Biochemist: The target is an SgcJ/EcaC family oxidoreductase from an Actinomycetes bacterium.

Target sequence: MVSPEQVQHVVDAYVAGTNAEERAAVLALFRPDAVWHDPVGQPPHVGHEGIGAFWDQVHALAERIELVPGDVIVAGNEAAMVFKIHTVVGGTSMEMDAVEIFEIGDDGRIVTLKAYWDMSRARTRPERG

Starting minibinder: MTKEELKKLYEEFVEHMPSFDDEEIKKLLEGVKENGSDETYEFYYELFESGKLDEEVRRQLAYIAFFIFFLSGGDPEEMLREFIKGV

The two are predicted to dock like this:
Amino acid sequence: MVSPEQVQHVVDAYVAGTNAEERAAVLALFRPDAVWHDPVGQPPHVGHEGIGAFWDQVHALAERIELVPGDVIVAGNEAAMVFKIHTVVGGTSMEMDAVEIFEIGDDGRIVTLKAYWDMSRARTRPERG
Amino acid sequence: MTKEELKKLYEEFVEHMPSFDDEEIKKLLEGVKENGSDETYEFYYELFESGKLDEEVRRQLAYIAFFIFFLSGGDPEEMLREFIKGV
Repeated sequence: MVSPEQVQHVVDAYVAGTNAEERAAVLALFRPDAVWHDPVGQPPHVGHEGIGAFWDQVHALAERIELVPGDVIVAGNEAAMVFKIHTVVGGTSMEMDAVEIFEIGDDGRIVTLKAYWDMSRARTRPERG
Repeated sequence: MTKEELKKLYEEFVEHMPSFDDEEIKKLLEGVKENGSDETYEFYYELFESGKLDEEVRRQLAYIAFFIFFLSGGDPEEMLREFIKGV
């Protein structure tokens, strides 16, 4: 069983790696057969190949992605993170509230990641105001 | 599809935005309303209605509409086909 400190570390590394656009570091947090539901309700991104493709596609469209963590609650081998996603697209900012649920395996890697967000709740603000 | 292919479709869509007439802009705005947020829709709709959708704002709308459509599970090639090859 992974420790709460190990679970917290994975969440922190996911946030830091995403914000620094470190593809390889973020991918390494996932098991090779991990499943990332983003958002929940659409076909998931499976394994390093599927997760990497999702990463590449989103970063091809977005100029910048920033995760702004709020509360992170660790329970057993899982964590729930409440956070905001700030995205710059075509010189315009979008911001969404989101929740991600992390399930961490015995090896300290992500087994499942589930992202809850809804585009109908997105807030849009032109960068030039 | 590869990120290069996706980015090319994205830029191609945005580059055709200046040629869109009012009906095509309305269609794009309806897509934003359907797949995005009311706040995003209302912001661009007010600019459209007031005649303030200049070329820069149109490009912003195109980028955002494409992004929203893609994240909603839409097919980028279908979107281009619908707007570029005539509706």

Structural biologist: All structures and binding effects here are computed predictions, not measurements.

Biochemist: What happens to affinity when Y44F and Q60N enter the binder?

Structural biologist: Predicted affinity rises, and this design becomes the template. In binder helix 4, Gln60 only grazes the target, whereas the shorter Asn60 rests against a target loop and hydrogen-bonds to the backbone of its Gly91. Phe44, like the tyrosine before it, hardly reaches target Thr92. The better-placed amide may help, though the changes aren't separated.

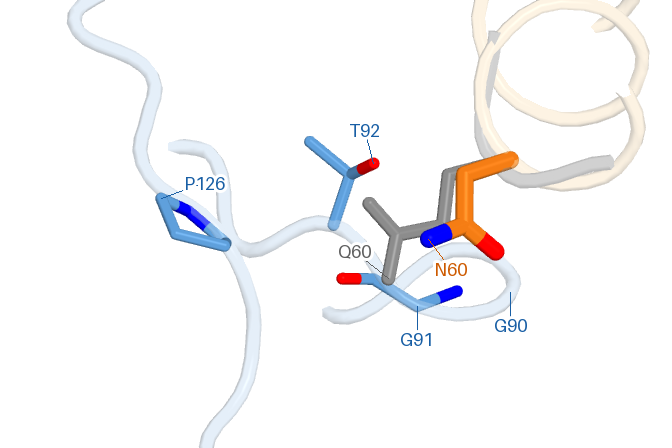
Q60N near target Gly90, Gly91 and Thr92, with the old side chain gray, the new one orange and target residues blue. Each close-up shows one of several predicted models, with close polar atoms joined by dashes; some don't hold up in repeat predictions, and the text doesn't count them.

Biochemist: Is the design with I68N and G73Y a stronger or weaker binder than the template?

Structural biologist: Far weaker, by prediction, with no reliable binding arrangement. In the template, Ile68 of helix 4 lies against target Met119, and loop residue Gly73 skims target Gln42. A polar amide may suit the methionine poorly, or tyrosine may crowd the loop.

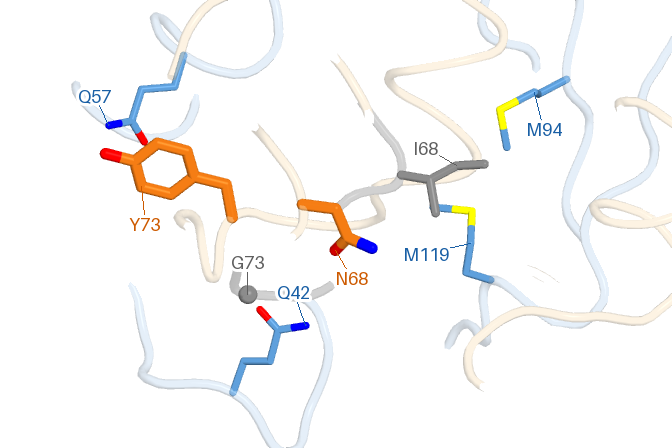
I68N and G73Y overlaid on the template's pose, near target Gln42, Met94 and Met119.

Biochemist: E39D with L71M would impair recognition of the target. True?

Structural biologist: Not true; modelled recognition improves, and both are carried forward. Asp39 in helix 3 keeps glutamate's contact with target Arg123 and its hydrogen bond to the target's Thr124 backbone. Met71 keeps leucine's Met119 contact and backbone bond to Gln42, while also reaching target Val58 and Trp117. Its flexible chain plausibly fills that hydrophobic patch better. Binder Phe43 also gains target Thr124 and Arg125.

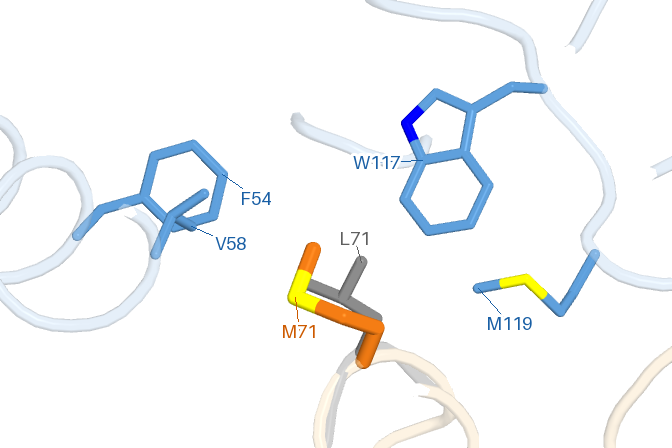
L71M among target Phe54, Val58, Trp117 and Met119.

Biochemist: What do F66Q and I68L, both in helix 4, do to affinity?

Structural biologist: Computed affinity falls, so the template stays. Phe66 lies against Leu61 on a target helix, which Gln66 scarcely touches. Ile68 spans target Met94 and Met119, but Leu68 keeps only Met119. Binder Leu6 slips off Leu61 too. Reduced hydrophobic packing is the likely cost.

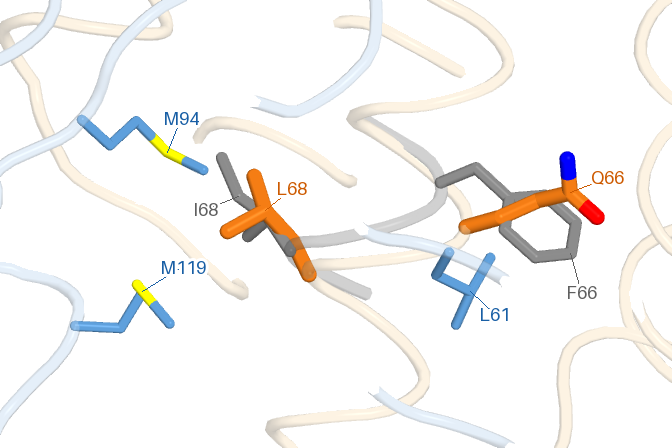
I68L and F66Q beside target Leu61, Met94 and Met119.

Biochemist: Stronger or weaker with K7M and I64Y?

Structural biologist: Weaker, in the prediction. In helix 1, Met7 still meets target Ala60 but lacks lysine's hydrogen bond to its backbone. Tyr64 keeps isoleucine's contacts with target Thr92 and Met94 and adds a hydrogen bond to Thr124, while binder Asn60 shifts from target Gly91 to Gly90. The ring may be too bulky, or the lysine may be missed.

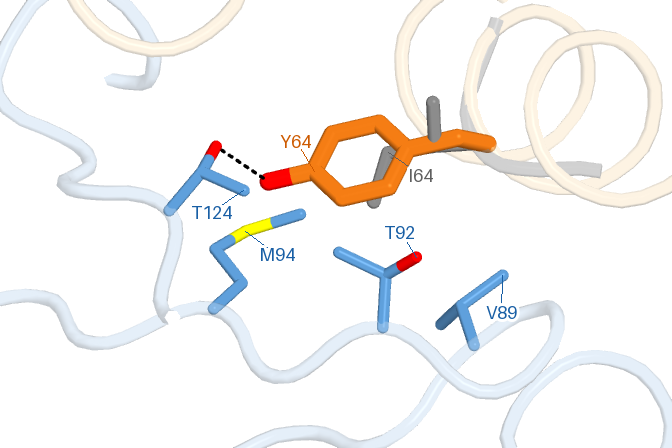
I64Y near target Val89, Thr92, Met94 and Thr124.

Biochemist: Would H16E with F20M impair recognition?

Structural biologist: No, predicted recognition stays about steady, and the template is unchanged. Neither position, in helix 1 and the following loop, makes lasting contact with the target before or after, which probably explains the tolerance.

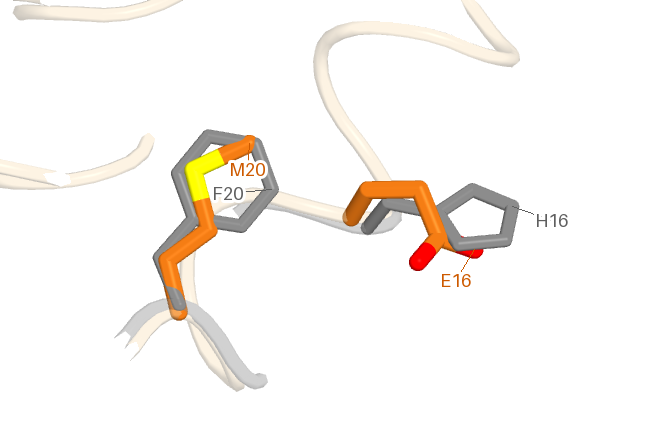
H16E and F20M, with no target residue near enough to draw.

Biochemist: How does affinity respond to S37Q, D39N, F43Y and M71E?

Structural biologist: Predicted affinity drops sharply, and no convincing complex emerges. In the template, loop residue Ser37 hydrogen-bonds to the backbone of target Ala122, while Asp39 and Phe43 line the target strand from Arg123 to Pro126. Asn39 removes a negative charge beside arginine, and Glu71 brings one to a hydrophobic patch. Any of these changes could contribute.

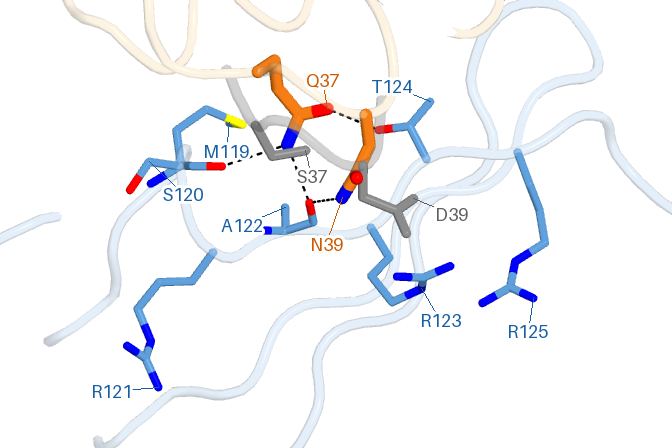
S37Q and D39N along target Met119 through Arg125.

Biochemist: Does the design with K7T and I68W bind more strongly or more weakly?

Structural biologist: Much more weakly, as modelled. Thr7 loses lysine's hydrogen bond and hardly reaches target Ala60. Trp68 meets target Met94 and Met119 just as isoleucine does, but binder Asn60 loses target Gly91 and binder Phe67 loses target Thr87. Perhaps the large ring displaces its neighbors.

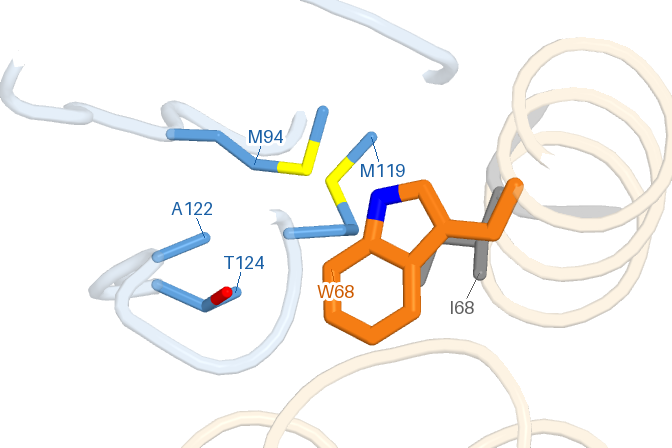
I68W near target Met94, Met119, Ala122 and Thr124.

Biochemist: F44V with F67Q would impair recognition. True?

Structural biologist: True, severely so in the prediction, which finds no dependable placement. The template's Phe67, in helix 4, bridges target Leu61 and the strand residues Thr87, Val89 and Met94. Glutamine seems a poor match for that largely nonpolar surface. Phe44 only brushes the target, although shrinking it could disturb the binder's fold.

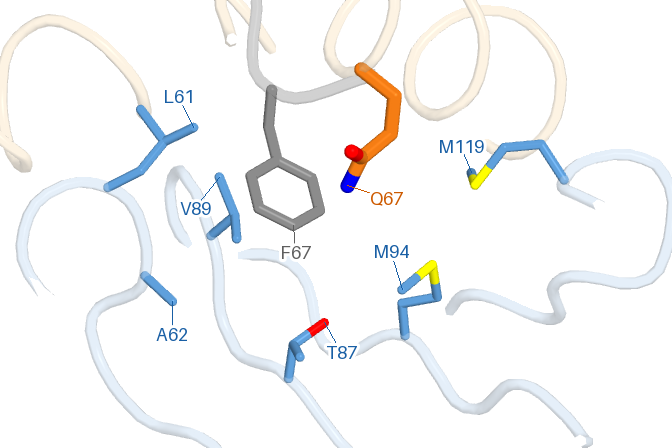
F67Q among target Leu61, Thr87, Val89 and Met94.

Biochemist: What happens to affinity with F43N, Y63S, I64M and F70L?

Structural biologist: It is predicted to fall. Asn43 trades phenylalanine's packing along target Thr124 to Pro126 for a hydrogen bond to the Thr124 backbone, and Ser63 keeps target Val89 but loses Gly90. Met64 adds target Thr124, while Leu70 retains target Gln57 and Leu61. Lost aromatic surface may outweigh the gains.

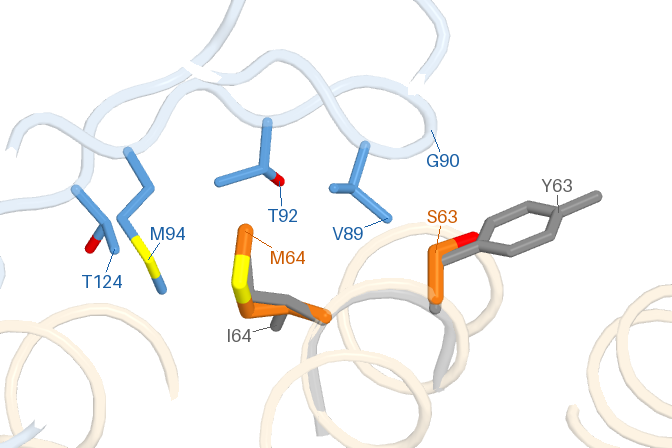
I64M and Y63S near target Val89, Gly90, Thr92 and Met94.

Biochemist: Is the design with K3Y, F66Y, I68L and F70L stronger or weaker?

Structural biologist: Far weaker, computationally. Lys3 in helix 1 sits against target Asp56, a favorable charge pairing, whereas Tyr3 scarcely reaches it. Tyr66 holds on to target Leu61, but Leu68 again loses target Met94, and this time Leu70 leaves target Gln57 and only grazes Leu61. The grip on the target helix appears to loosen.

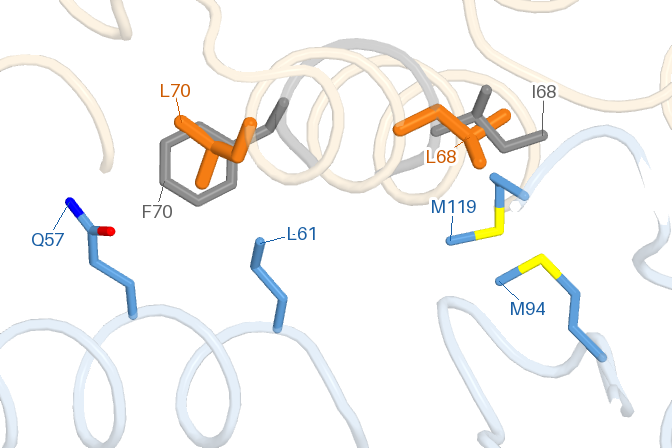
I68L and F70L near target Gln57, Leu61, Met94 and Met119.

Biochemist: Would Y10H, N60T, F67M and F70Y impair recognition?

Structural biologist: Yes, modelled recognition suffers badly. His10 in helix 1 still touches target Leu61 but lacks tyrosine's hydrogen bond to its backbone, and Thr60 gives up target Gly91 for Thr92. Met67 keeps phenylalanine's partners, and Tyr70 adds a hydrogen bond to target Gln57. These contacts don't explain so large a decline.

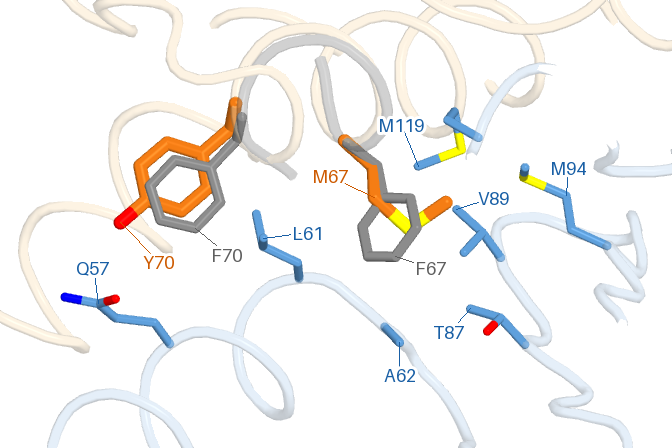
F67M and F70Y near target Gln57, Leu61, Val89 and Met94.

Biochemist: What do L6V and F43Q do to affinity?

Structural biologist: Computed affinity falls. Val6 in helix 1 retains leucine's contacts with target Gln57 and Leu61. Gln43 bonds to the backbone of target Thr124 and keeps Pro126, but loses the ring's packing on Thr124 and Arg125. Binder Asn60 also leaves target Gly91. As with asparagine, an amide seems a poor substitute for Phe43.

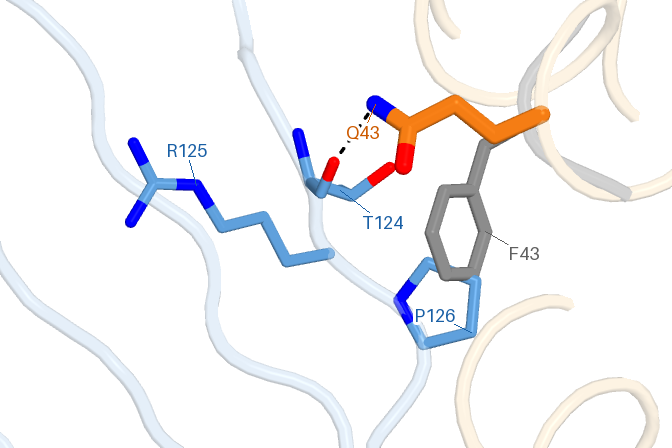
F43Q beside target Thr124, Arg125 and Pro126.

Biochemist: Stronger or weaker with L6V, Y10K, F66H and S72V?

Structural biologist: Much weaker, by prediction. Lys10 leaves target Leu61 to bond with the target's Ala60 backbone, and His66 only brushes Leu61. Val6 adds target Ala60, and Val72 in helix 4 gains target Met119 and a backbone bond to Gln42, both of which serine barely reaches. Stripping aromatic cover from Leu61 probably outweighs those additions.

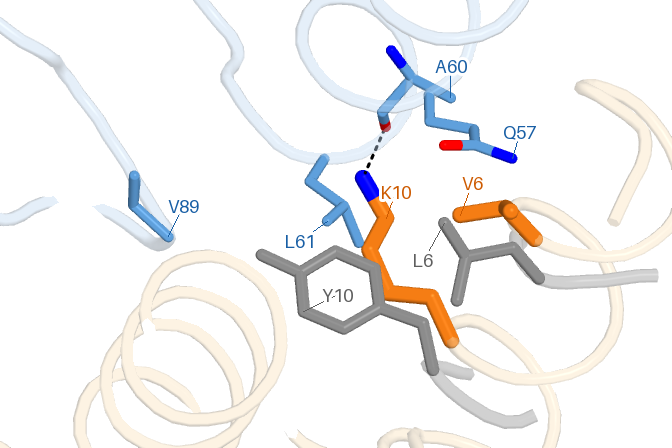
L6V and Y10K near target Gln57, Ala60 and Leu61.

Biochemist: E11D, Y63K, I64V and S72T together would impair recognition. True?

Structural biologist: Not true; predicted recognition improves, making this the new template. Position 11 stays away from the target. Lys63 keeps target Gly90 but releases Val89, which Val64 takes up on leaving target Thr92 and Met94. Thr72 settles against target Met119, while binder Phe43 gains target Thr92 and binder Met71 gains target Phe54. Binder Tyr10 and Asn60 lose their hydrogen bonds, so better packing may matter more, though no single change can be credited.

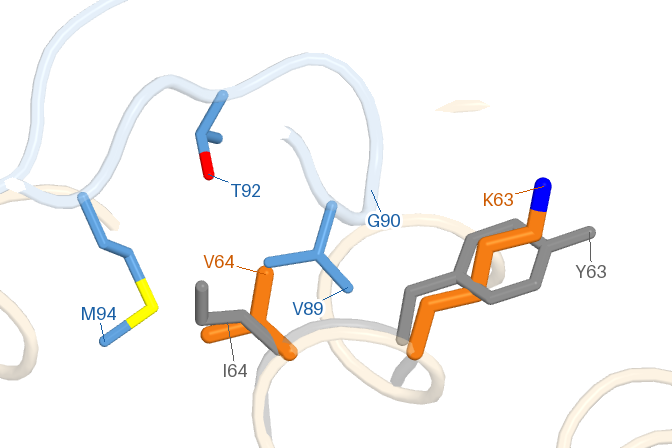
I64V and Y63K near target Val89, Gly90, Thr92 and Met94.

Biochemist: How does affinity respond to K3P, G36L, F66T and F67R?

Structural biologist: Predicted affinity plunges, leaving no trustworthy complex. Arg67 brings charge to the nonpolar site between target Leu61 and Met94, and Thr66 removes a ring from Leu61. Pro3 replaces the lysine beside target Asp56, and Leu36 adds bulk in helix 2, where glycine skims target Met119 and Ser120. Each is a plausible liability.

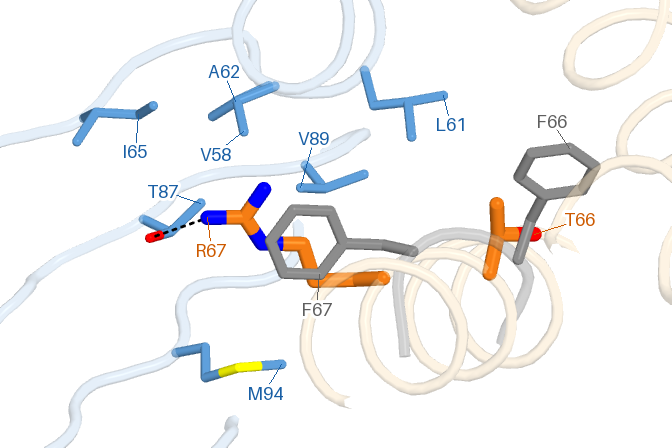
F67R and F66T near target Leu61, Thr87, Val89 and Met94.

Biochemist: Is the design with L6V and F13L stronger or weaker?

Structural biologist: Far weaker, as computed, and the contacts don't show why. Val6 still meets target Gln57 and Leu61, and position 13 in helix 1 has no lasting target contact either way. Shrinking both side chains might undermine the binder's own packing.

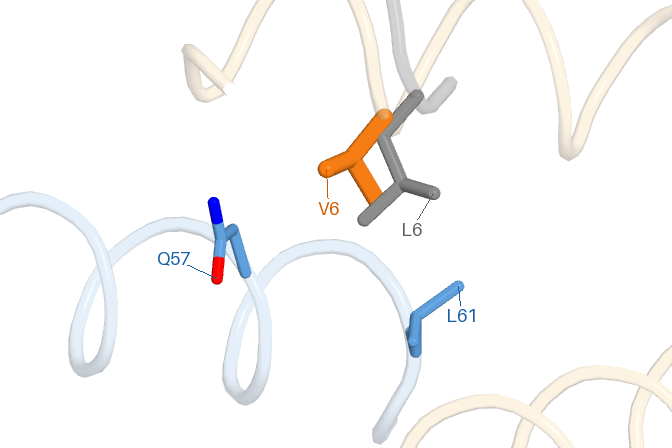
L6V beside target Gln57 and Leu61.

Biochemist: Would N35Y with V87Q impair recognition?

Structural biologist: No, modelled recognition is about level, and the template stands. Position 35 in helix 2 only grazes target Met119 as either residue, and the binder's terminal position 87 makes no stable contact. Both seem too peripheral to matter much.

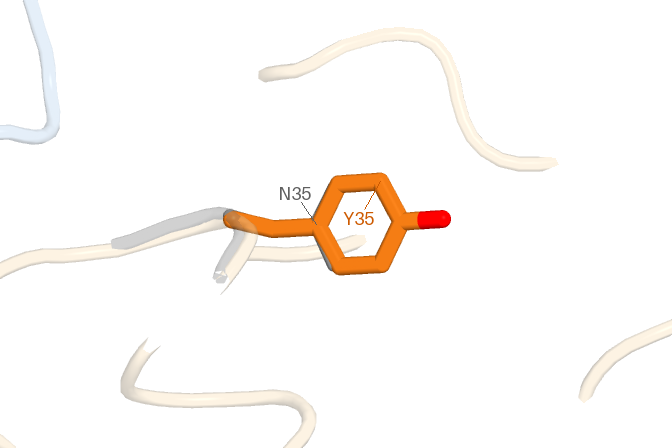
N35Y, with no target residue close enough to show.

Biochemist: What happens to affinity with T40V and F66S?

Structural biologist: It falls steeply in the prediction. Val40 in helix 3 still touches target Thr124 but lacks the hydroxyl that hydrogen-bonds to it, and Ser66 hardly reaches target Leu61. Binder Phe43 loses target Thr92, Thr124 and Arg125, although binder Phe70 gains target Phe54 and Val58. The binder may be shifting away from the strand.

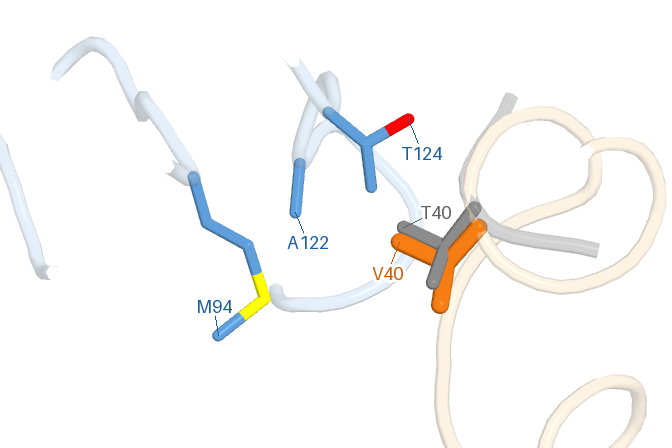
T40V near target Met94, Ala122 and Thr124.

Biochemist: Which design comes out best overall?

Structural biologist: The one carrying E11D, E39D, Y44F, Q60N, Y63K, I64V, L71M and S72T. It is predicted to bind far better than the starting design, with a confidently modelled interface.

Best design: MTKEELKKLYDEFVEHMPSFDDEEIKKLLEGVKENGSDDTYEFFYELFESGKLDEEVRRNLAKVAFFIFFMTGGDPEEMLREFIKGV

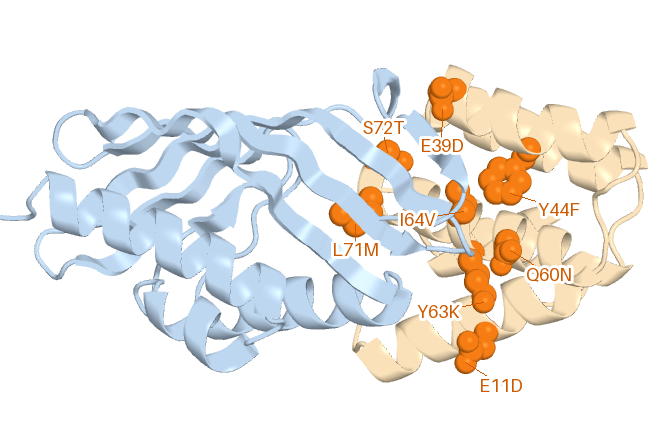
The whole final complex, with the target pale blue, the binder pale orange and side chains that differ from the start as orange spheres.

Biochemist: What does this target want from a binder?

Structural biologist: The predictions favor a hydrophobic face on helix 4. Phe67 bridges target Leu61, Thr87, Val89 and Met94, Ile68 spans the target's Met94 and Met119, and flexible Met71 reaches target Phe54, Val58 and Trp117. Binder Leu6, Tyr10, Phe66 and Phe70 surround target Leu61, with Lys3 beside target Asp56. Compact Val64 and Thr72 suit the edges.

Along target Ala122 to Pro126, they favor small hydrogen-bonding residues at binder positions 37 and 40, aspartate at 39 and phenylalanine at 43. They disfavor polar or charged replacements at 43, 66, 67 and 71, extra bulk at 64 or 68, and trimming the hydrophobic residues of helix 1. An added hydrogen bond doesn't appear to repay lost packing. Since the changes all come in groups, these preferences for individual positions remain inferences.